Substitutions in a nanobody designed against a glutaredoxin family protein

The starting design was a nanobody (VHH) that lay across helices, strands and loops of its target, a glutaredoxin family protein from Actinomycetota. All structures, and all judgments of whether a substitution strengthened, weakened or preserved binding, were computed rather than measured.

Target sequence: MRDIVLFGKPGCHLCDEARAALDEAGVERREVDITLDPRLFREYGERIPVLSVDGEVVLELMWDAEDLRTRLGSLEA

Starting binder sequence: QWQLVESGGGLVQAGGSLRLSCTASGFTFSILYMGWYRQTAGNEREWVALIHRTGRTRYADSVKGRFTISRDNAKNTVYLQMNSLKPEDTAVYYCTARVGPPGSLRSYTYWGQGTPVTVSS

A model of the two together, with the target as the first chain:
Amino acid sequence: MRDIVLFGKPGCHLCDEARAALDEAGVERREVDITLDPRLFREYGERIPVLSVDGEVVLELMWDAEDLRTRLGSLEA
Amino acid sequence: QWQLVESGGGLVQAGGSLRLSCTASGFTFSILYMGWYRQTAGNEREWVALIHRTGRTRYADSVKGRFTISRDNAKNTVYLQMNSLKPEDTAVYYCTARVGPPGSLRSYTYWGQGTPVTVSS
Repeated sequence: MRDIVLFGKPGCHLCDEARAALDEAGVERREVDITLDPRLFREYGERIPVLSVDGEVVLELMWDAEDLRTRLGSLEA
Repeated sequence: QWQLVESGGGLVQAGGSLRLSCTASGFTFSILYMGWYRQTAGNEREWVALIHRTGRTRYADSVKGRFTISRDNAKNTVYLQMNSLKPEDTAVYYCTARVGPPGSLRSYTYWGQGTPVTVSS
């Protein structure tokens, strides 16, 4: 089972778009608010929204549902 | 081989304008987005303007209304028009590109060497 995580924060317009793309594609995930952890904020603060799969960054900052489908299609292999 | 080449930086008076250019060459995979980050002394890089493969744009709040990003697909070049410059905009500006190779889960961010911009008061 893949561990899919969306890193973001409240009030982030790009993050809202990422959530919408994930919902459109039917992708279940954990959502993490990076403002609650200083290490995550330092790592991802200028990169959110970050989508990771099993700890690997798949998409960051600006992406849509088509980008998502293209990247996640590679998981079927 | 990948190259991102920035130009257009320099010294300008507050209230003035500059136009940065960034030309991408040597990539064979789809670019997901291009954009600009900047870095002031003692701070981490922060994104300022982004342009998605579809043409959609986004701006950091600190530059919204003053900066405009655009792209010339024929030249694989993005531009950052910076108007109403303030001393706070003084930074090294880095072009970036996010690339997603086909058949791979991963995507990658590439950086230019940076072009300095100084805005004097």

Residues were numbered sequentially along each chain, not by an antibody scheme. Binder residues Y33, Y37, W47, L50 and H52 gathered around the target's hydrophobic loop residues L61 and M62. In the binder's CDR2, R53 paired with target D64, E66 and D67, while R56 and R58 paired with target E17. CDR3 lay along the target strand from E56 to E60 and hydrogen-bonded through its backbone to target R71. Each step altered the working design, the best found up to that point.

Step 1. G100R and S104T changed two CDR3 residues whose backbones hydrogen-bonded to target R71. In the prediction, the pair seemed to diminish affinity greatly and was discarded. No reliable binding arrangement emerged. An arginine may have restricted the loop or been repelled by target R71, although this step did not separate the substitutions.

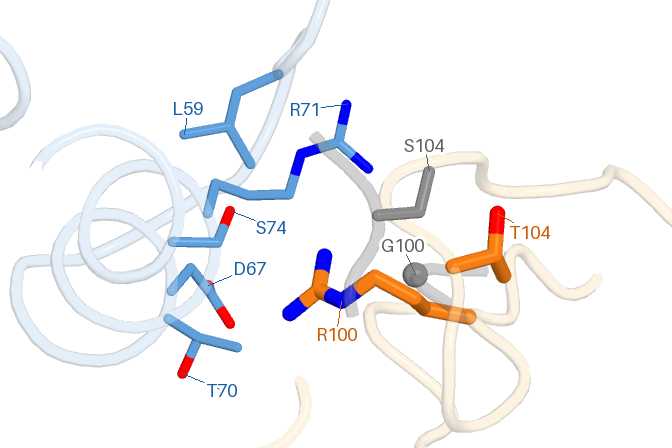
G100R and S104T near target D67, R71 and S74, with old side chains in gray, new ones in orange and target residues in blue. Here and below, any dashes link polar atoms that lie close in one sampled model; the description keeps to bonds found in a majority of the models.

Step 2. R56F replaced a binder arginine that paired with target E17 and rested on M62, while T109K changed a residue that only grazed target E60. With both, the modelled binder held the target far less firmly, and neither was kept. Its placement became uncertain, plausibly because phenylalanine could not supply the lost positive charge.

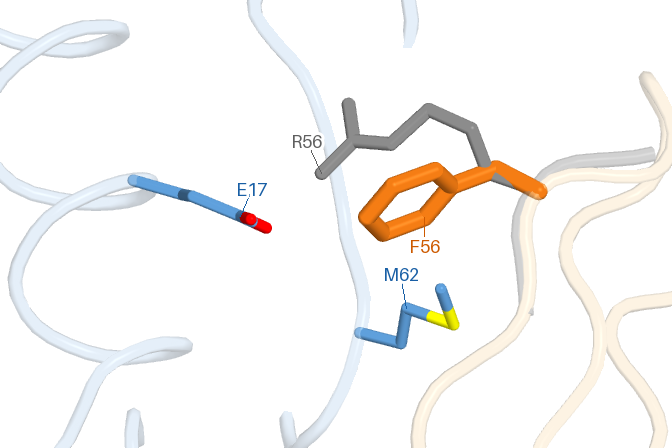
R56F beside target E17 and M62, with the variant superimposed on the earlier design's pose.

Step 3. R56G and R58G removed the binder side chains that met target E17, M62 and, for the latter, L14. T109S accompanied them near target E60. On computed assessment, the set seemed to hurt binding severely and was dropped. The binder could not be placed with confidence. Glycine offered neither charge nor side-chain packing, and may also have loosened CDR2.

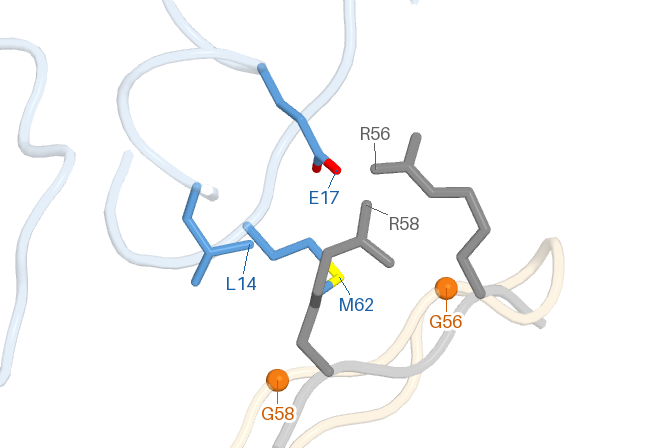
R56G and R58G with target L14, E17 and M62.

Step 4. T54V altered a binder residue in marginal contact with target D64, and S107Y one that hydrogen-bonded to the backbone of target V58. With these in place, predicted binding fell sharply, so the starting design stood. No dependable complex was obtained. Tyrosine may have been too long to sit against the strand, but its effect was not isolated.

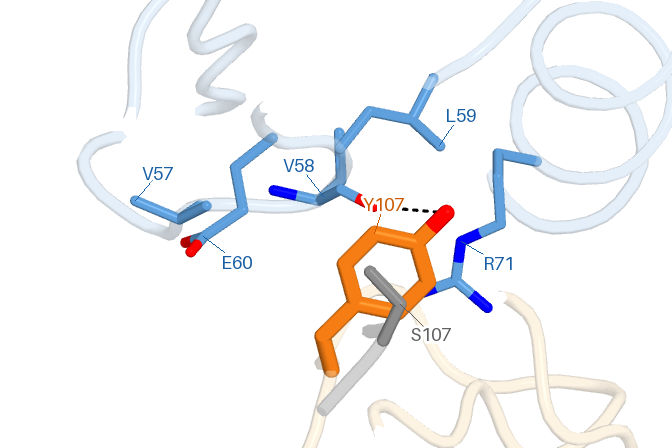
S107Y beside the target strand from V57 to E60.

Step 5. L50I changed a binder residue lying against target L61 and M62, and R98K one that formed a salt bridge with target E60. The pair seemed to diminish predicted affinity greatly and was rejected. The binder shifted: its I50 and Y33 lost target M62, its K98 had no stable partner, and its Y37 left target E46 and L61. Isoleucine's branching near the backbone may have disturbed the hydrophobic cluster, though the lysine could also have contributed.

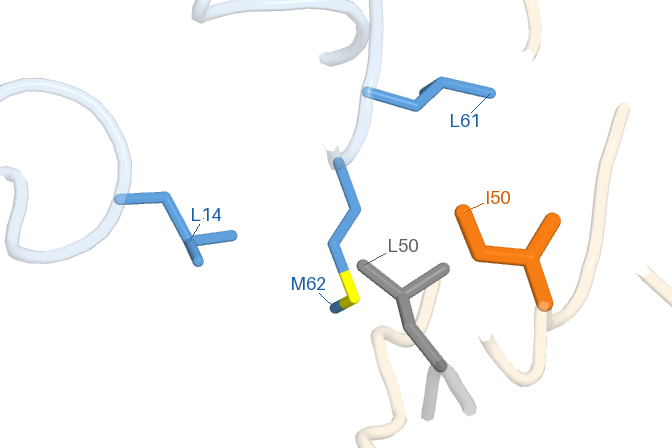
L50I with target L14, L61 and M62.

Step 6. R56K changed a binder contact with target E17 and M62, and S107T the serine bonded to the backbone of target V58. With these, the binder was predicted to hold the target more firmly, and both entered the working design. The earlier interactions survived, while binder T107 gained packing against target R71 and binder L32 against target D67. Preserving the charge and hydroxyl while adding a methyl group probably suited the site, but neither substitution could be credited alone.

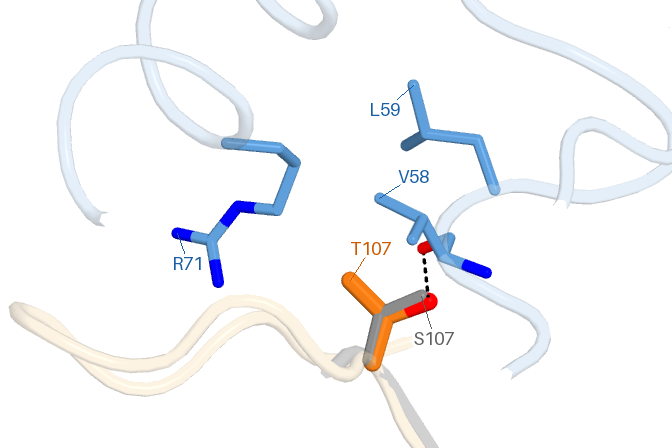
S107T with target V58, L59 and R71.

Step 7. R98N replaced the CDR3 arginine that lay against target E60 and formed a salt bridge with it. The substitution seemed to help computed binding and was carried forward. Binder N98 scarcely reached target E60, so the contacts did not explain the gain. Possibly the salt bridge had not repaid the cost of confining a long, charged side chain.

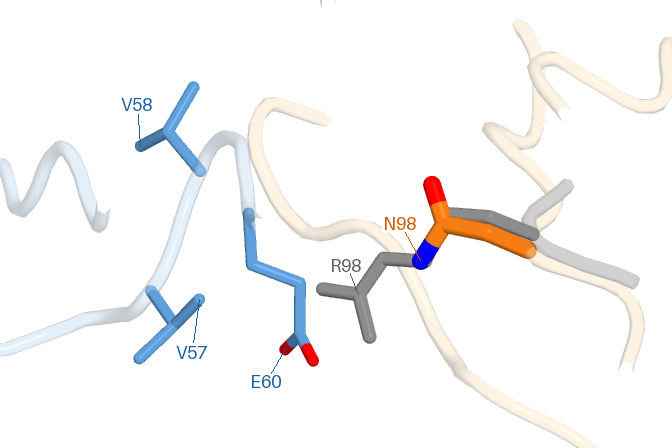
R98N with target V57, V58 and E60.

Step 8. N98Y enlarged the binder residue that now only brushed target E60, and P101G replaced a proline whose backbone bonded to target R71. With both in place, predicted binding fell steeply, and they were set aside. Binder Y98 packed against target L59 and E60 and bonded to the latter's backbone, while binder G101 kept its hydrogen bond. However, binder Y37 and W47 lost their bonds to target E46. The larger ring or a more flexible loop may have pulled the framework out of position.

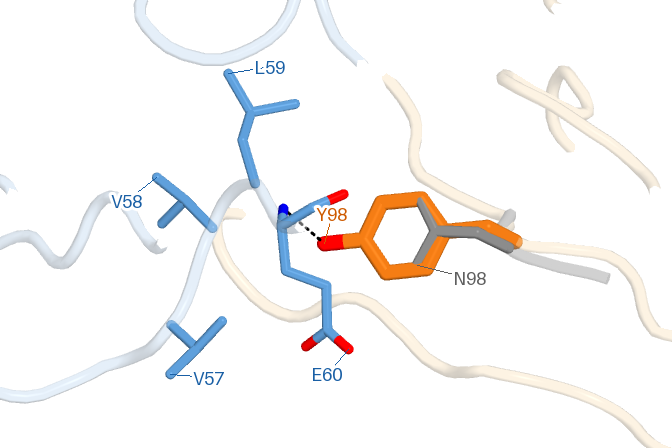
N98Y along the target strand from V57 to E60.

Step 9. T54A, K56I and L105M were combined. Binder T54 had skimmed target D64, binder K56 had met target E17 and M62, and binder L105 had sat among target V53, V58, L72 and L75. The combination seemed to diminish modelled affinity greatly and was not retained. No trustworthy pose remained. Loss of charge at binder position 56 was again a plausible cause, although the other substitutions could not be excluded.

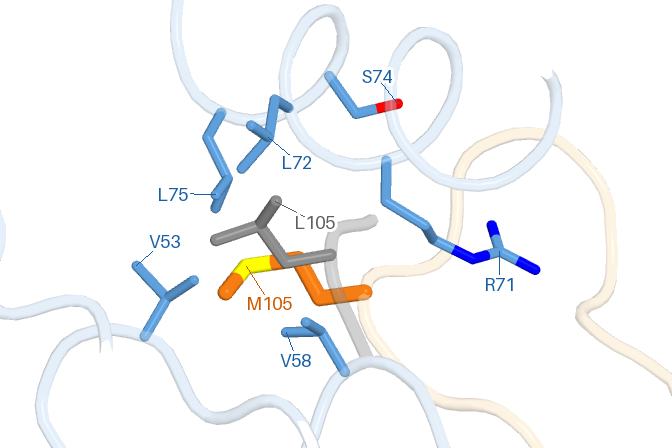
L105M among target V53, V58, L72 and L75.

Step 10. S104T alone changed a binder residue whose backbone bonded to target R71. With it, the modelled binder held the target about as firmly, and the working design was unchanged. That bond persisted, presumably because it did not depend on the side chain. Binder T107 gained a backbone bond with target V57, while binder R106 lost packing against target E56. The result pointed to G100R as the likelier problem in step 1.

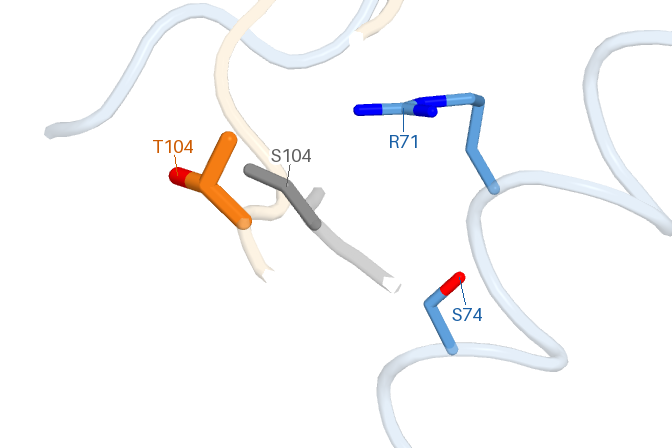
S104T near target R71 and S74.

Step 11. R53H replaced the binder arginine paired with target D64, E66 and D67, and R58Y the one touching target L14, E17 and M62. By computation, the pair seemed to hurt binding badly and was discarded. Binder H53 made only a hydrogen bond to target D67. Binder Y58 packed against target H13, L14 and M62 and hydrogen-bonded to E17, while binder W47 lost target L14 and L61. Hydrogen bonds were apparently poor replacements for salt bridges on this acidic surface.

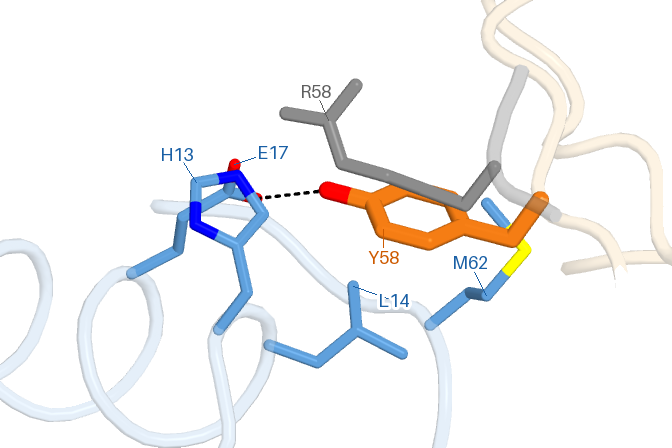
R58Y with target H13, L14, E17 and M62.

Step 12. R53T and K56F changed the binder's partners for the target's D64, E66 and D67 patch and for E17, respectively. L105W enlarged the residue seated among target V53, V58, L72 and L75. With these in place, predicted binding fell far below that of the working design, which was retained. The model found no convincing placement. Lost charge, crowding by tryptophan or both could have been responsible.

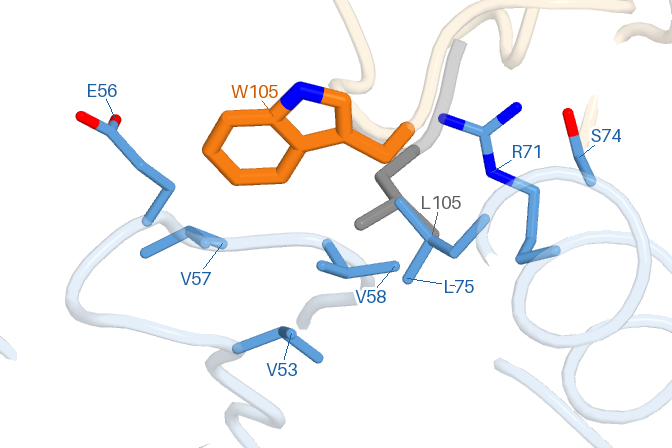
L105W with target V53, V58, R71 and L75.

Step 13. R58Y alone replaced the binder arginine that packed against target L14 and M62 and paired with E17. It seemed to diminish predicted affinity greatly and was rejected. The tyrosine still touched the same residues but formed no salt bridge, and binder W47 lost packing against target E46. This isolated substitution suggested that binder position 58 needed positive charge as well as packing.

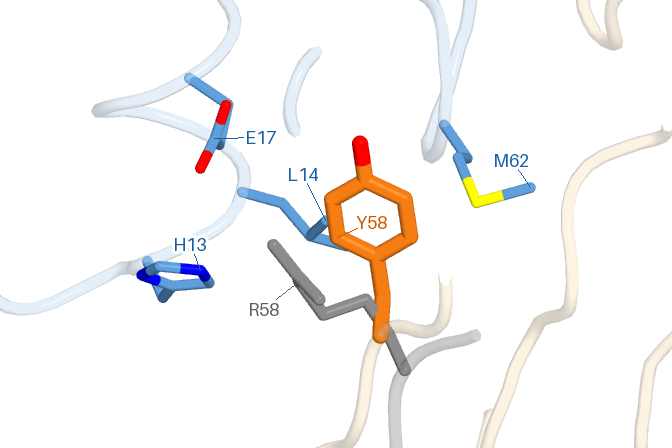
R58Y beside target H13, L14, E17 and M62.

Step 14. R106K changed a binder residue that paired with target E56 and bonded through its backbone to target R71. With lysine, the binder was expected to hold the target about as firmly, so the working design kept arginine. The contacts were preserved, suggesting that either long, positive side chain could serve there.

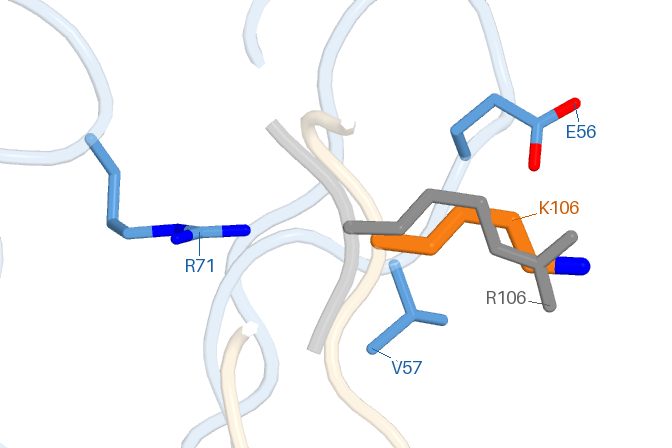
R106K with target E56, V57 and R71.

Step 15. L32Y enlarged a CDR1 residue resting on target D67, and T107S reverted the threonine that packed against target V58 and bonded to its backbone. The pair seemed to hurt predicted binding and was dropped. Binder Y32 reached target D67 and R71, while binder S107 switched to a backbone bond with target V57. Binder G100 lost its bond to target R71, and binder L105 left target V58, suggesting that one or both substitutions had unsettled CDR3.

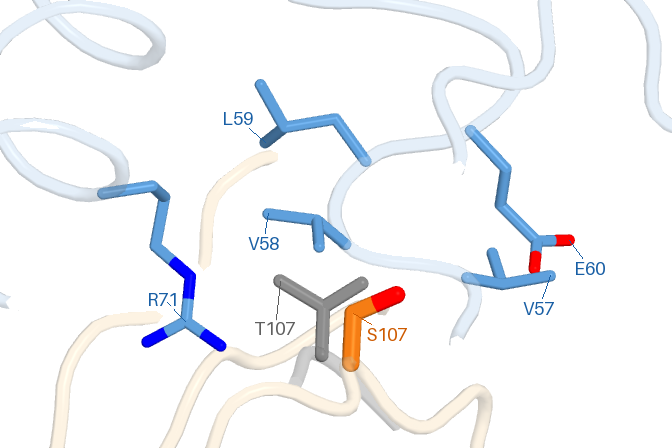
T107S with target V57, V58, L59 and R71.

Step 16. L32I, L105I and R106K were combined. Binder L32 had touched target D67, binder L105 had occupied the hydrophobic patch around target V58 and L75, and binder R106 had paired with target E56. With these in place, predicted binding rose, and all three joined the working design. Binder I32 lightly touched target L59, M62 and D67, binder I105 packed against target E56, V58 and L75, and binder K106 kept the arginine's contacts. Binder R53 lost its salt bridge to target E66. The contacts offered no clear explanation, though the neutrality of R106K alone suggested a role for one or both isoleucines.

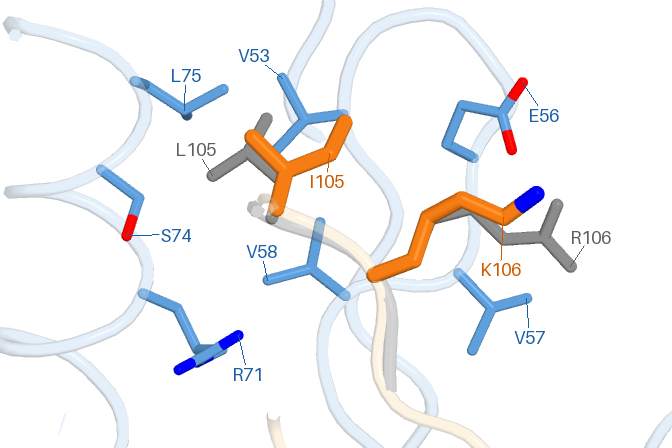
L105I and R106K with target E56, V58, R71 and L75.

Step 17. S104T was applied to the new working design, in which the serine's backbone still bonded to target R71. It seemed to leave predicted affinity essentially intact and was not adopted. The bond remained, and binder I105 gained packing against target R71, but the added methyl group apparently mattered little.

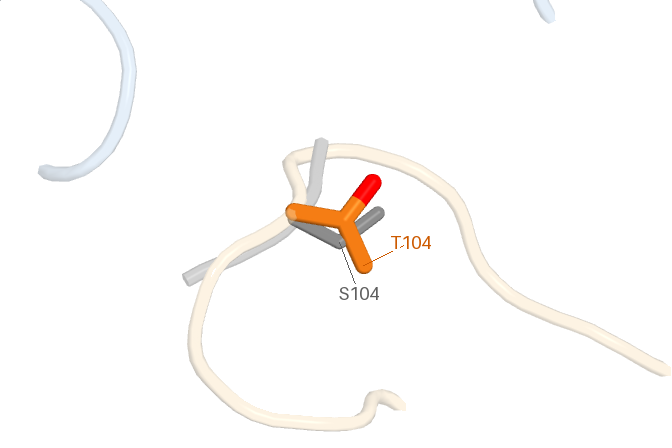
S104T, with no target residue near enough to be drawn.

Step 18. S104T, at the same backbone contact with target R71, was paired with Y108K, at a binder position lacking any lasting target contact. With both, the modelled binder held the target about as firmly, and neither was kept. Binder T104 retained the hydrogen bond and K108 found no stable partner, probably because both side chains lay outside the main interface.

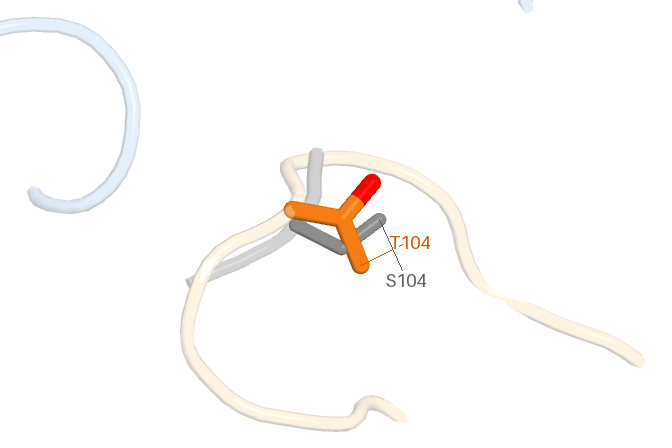
S104T in the doubly substituted binder, with no target residue within drawing range.

The best design overall was that of step 16, which carried L32I, R56K, R98N, L105I, R106K and S107T. It was predicted to bind far better than the starting design, and its interface was modelled with confidence.

Final binder sequence: QWQLVESGGGLVQAGGSLRLSCTASGFTFSIIYMGWYRQTAGNEREWVALIHRTGKTRYADSVKGRFTISRDNAKNTVYLQMNSLKPEDTAVYYCTANVGPPGSIKTYTYWGQGTPVTVSS

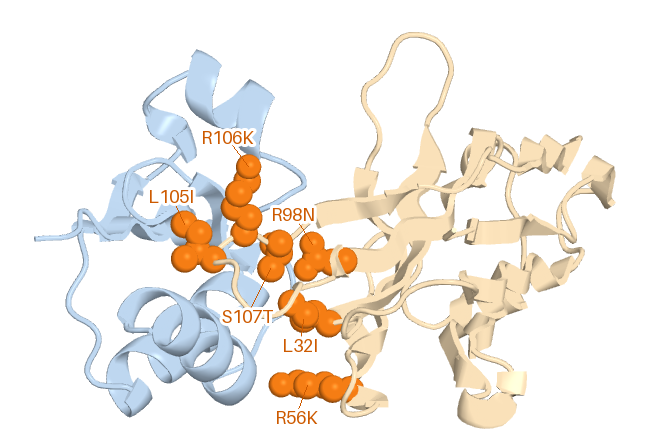
The final complex, with the target in pale blue, the binder in pale orange and side chains that differ from the start as orange spheres.

Taken together, the predictions favored a binder that covered the target's hydrophobic L61 and M62 and met the surrounding acidic residues with positive charge. Binder Y33, Y37, W47, L50 and H52 supplied the cover, although only position 50 was varied. The favored charges were arginine at binder position 53 for target D64 and D67, lysine at 56 and arginine at 58 for target E17, and either residue at 106 for target E56. The evidence was most direct at binder position 58. Position 98 was the exception, since a small, neutral asparagine was preferred to an arginine paired with target E60.

In the binder's CDR3, the predictions favored keeping G100 and P101, whose backbones met target R71, together with a medium-sized aliphatic residue at 105 and a small hydroxyl-bearing threonine at 107 against target V58. Binder positions 104 and 108 tolerated the substitutions tried. The predictions disfavored removing positive charge from CDR2 and, less certainly because these substitutions were never made alone, isoleucine at binder position 50 or bulky replacements at 32, 98, 100, 105 and 107.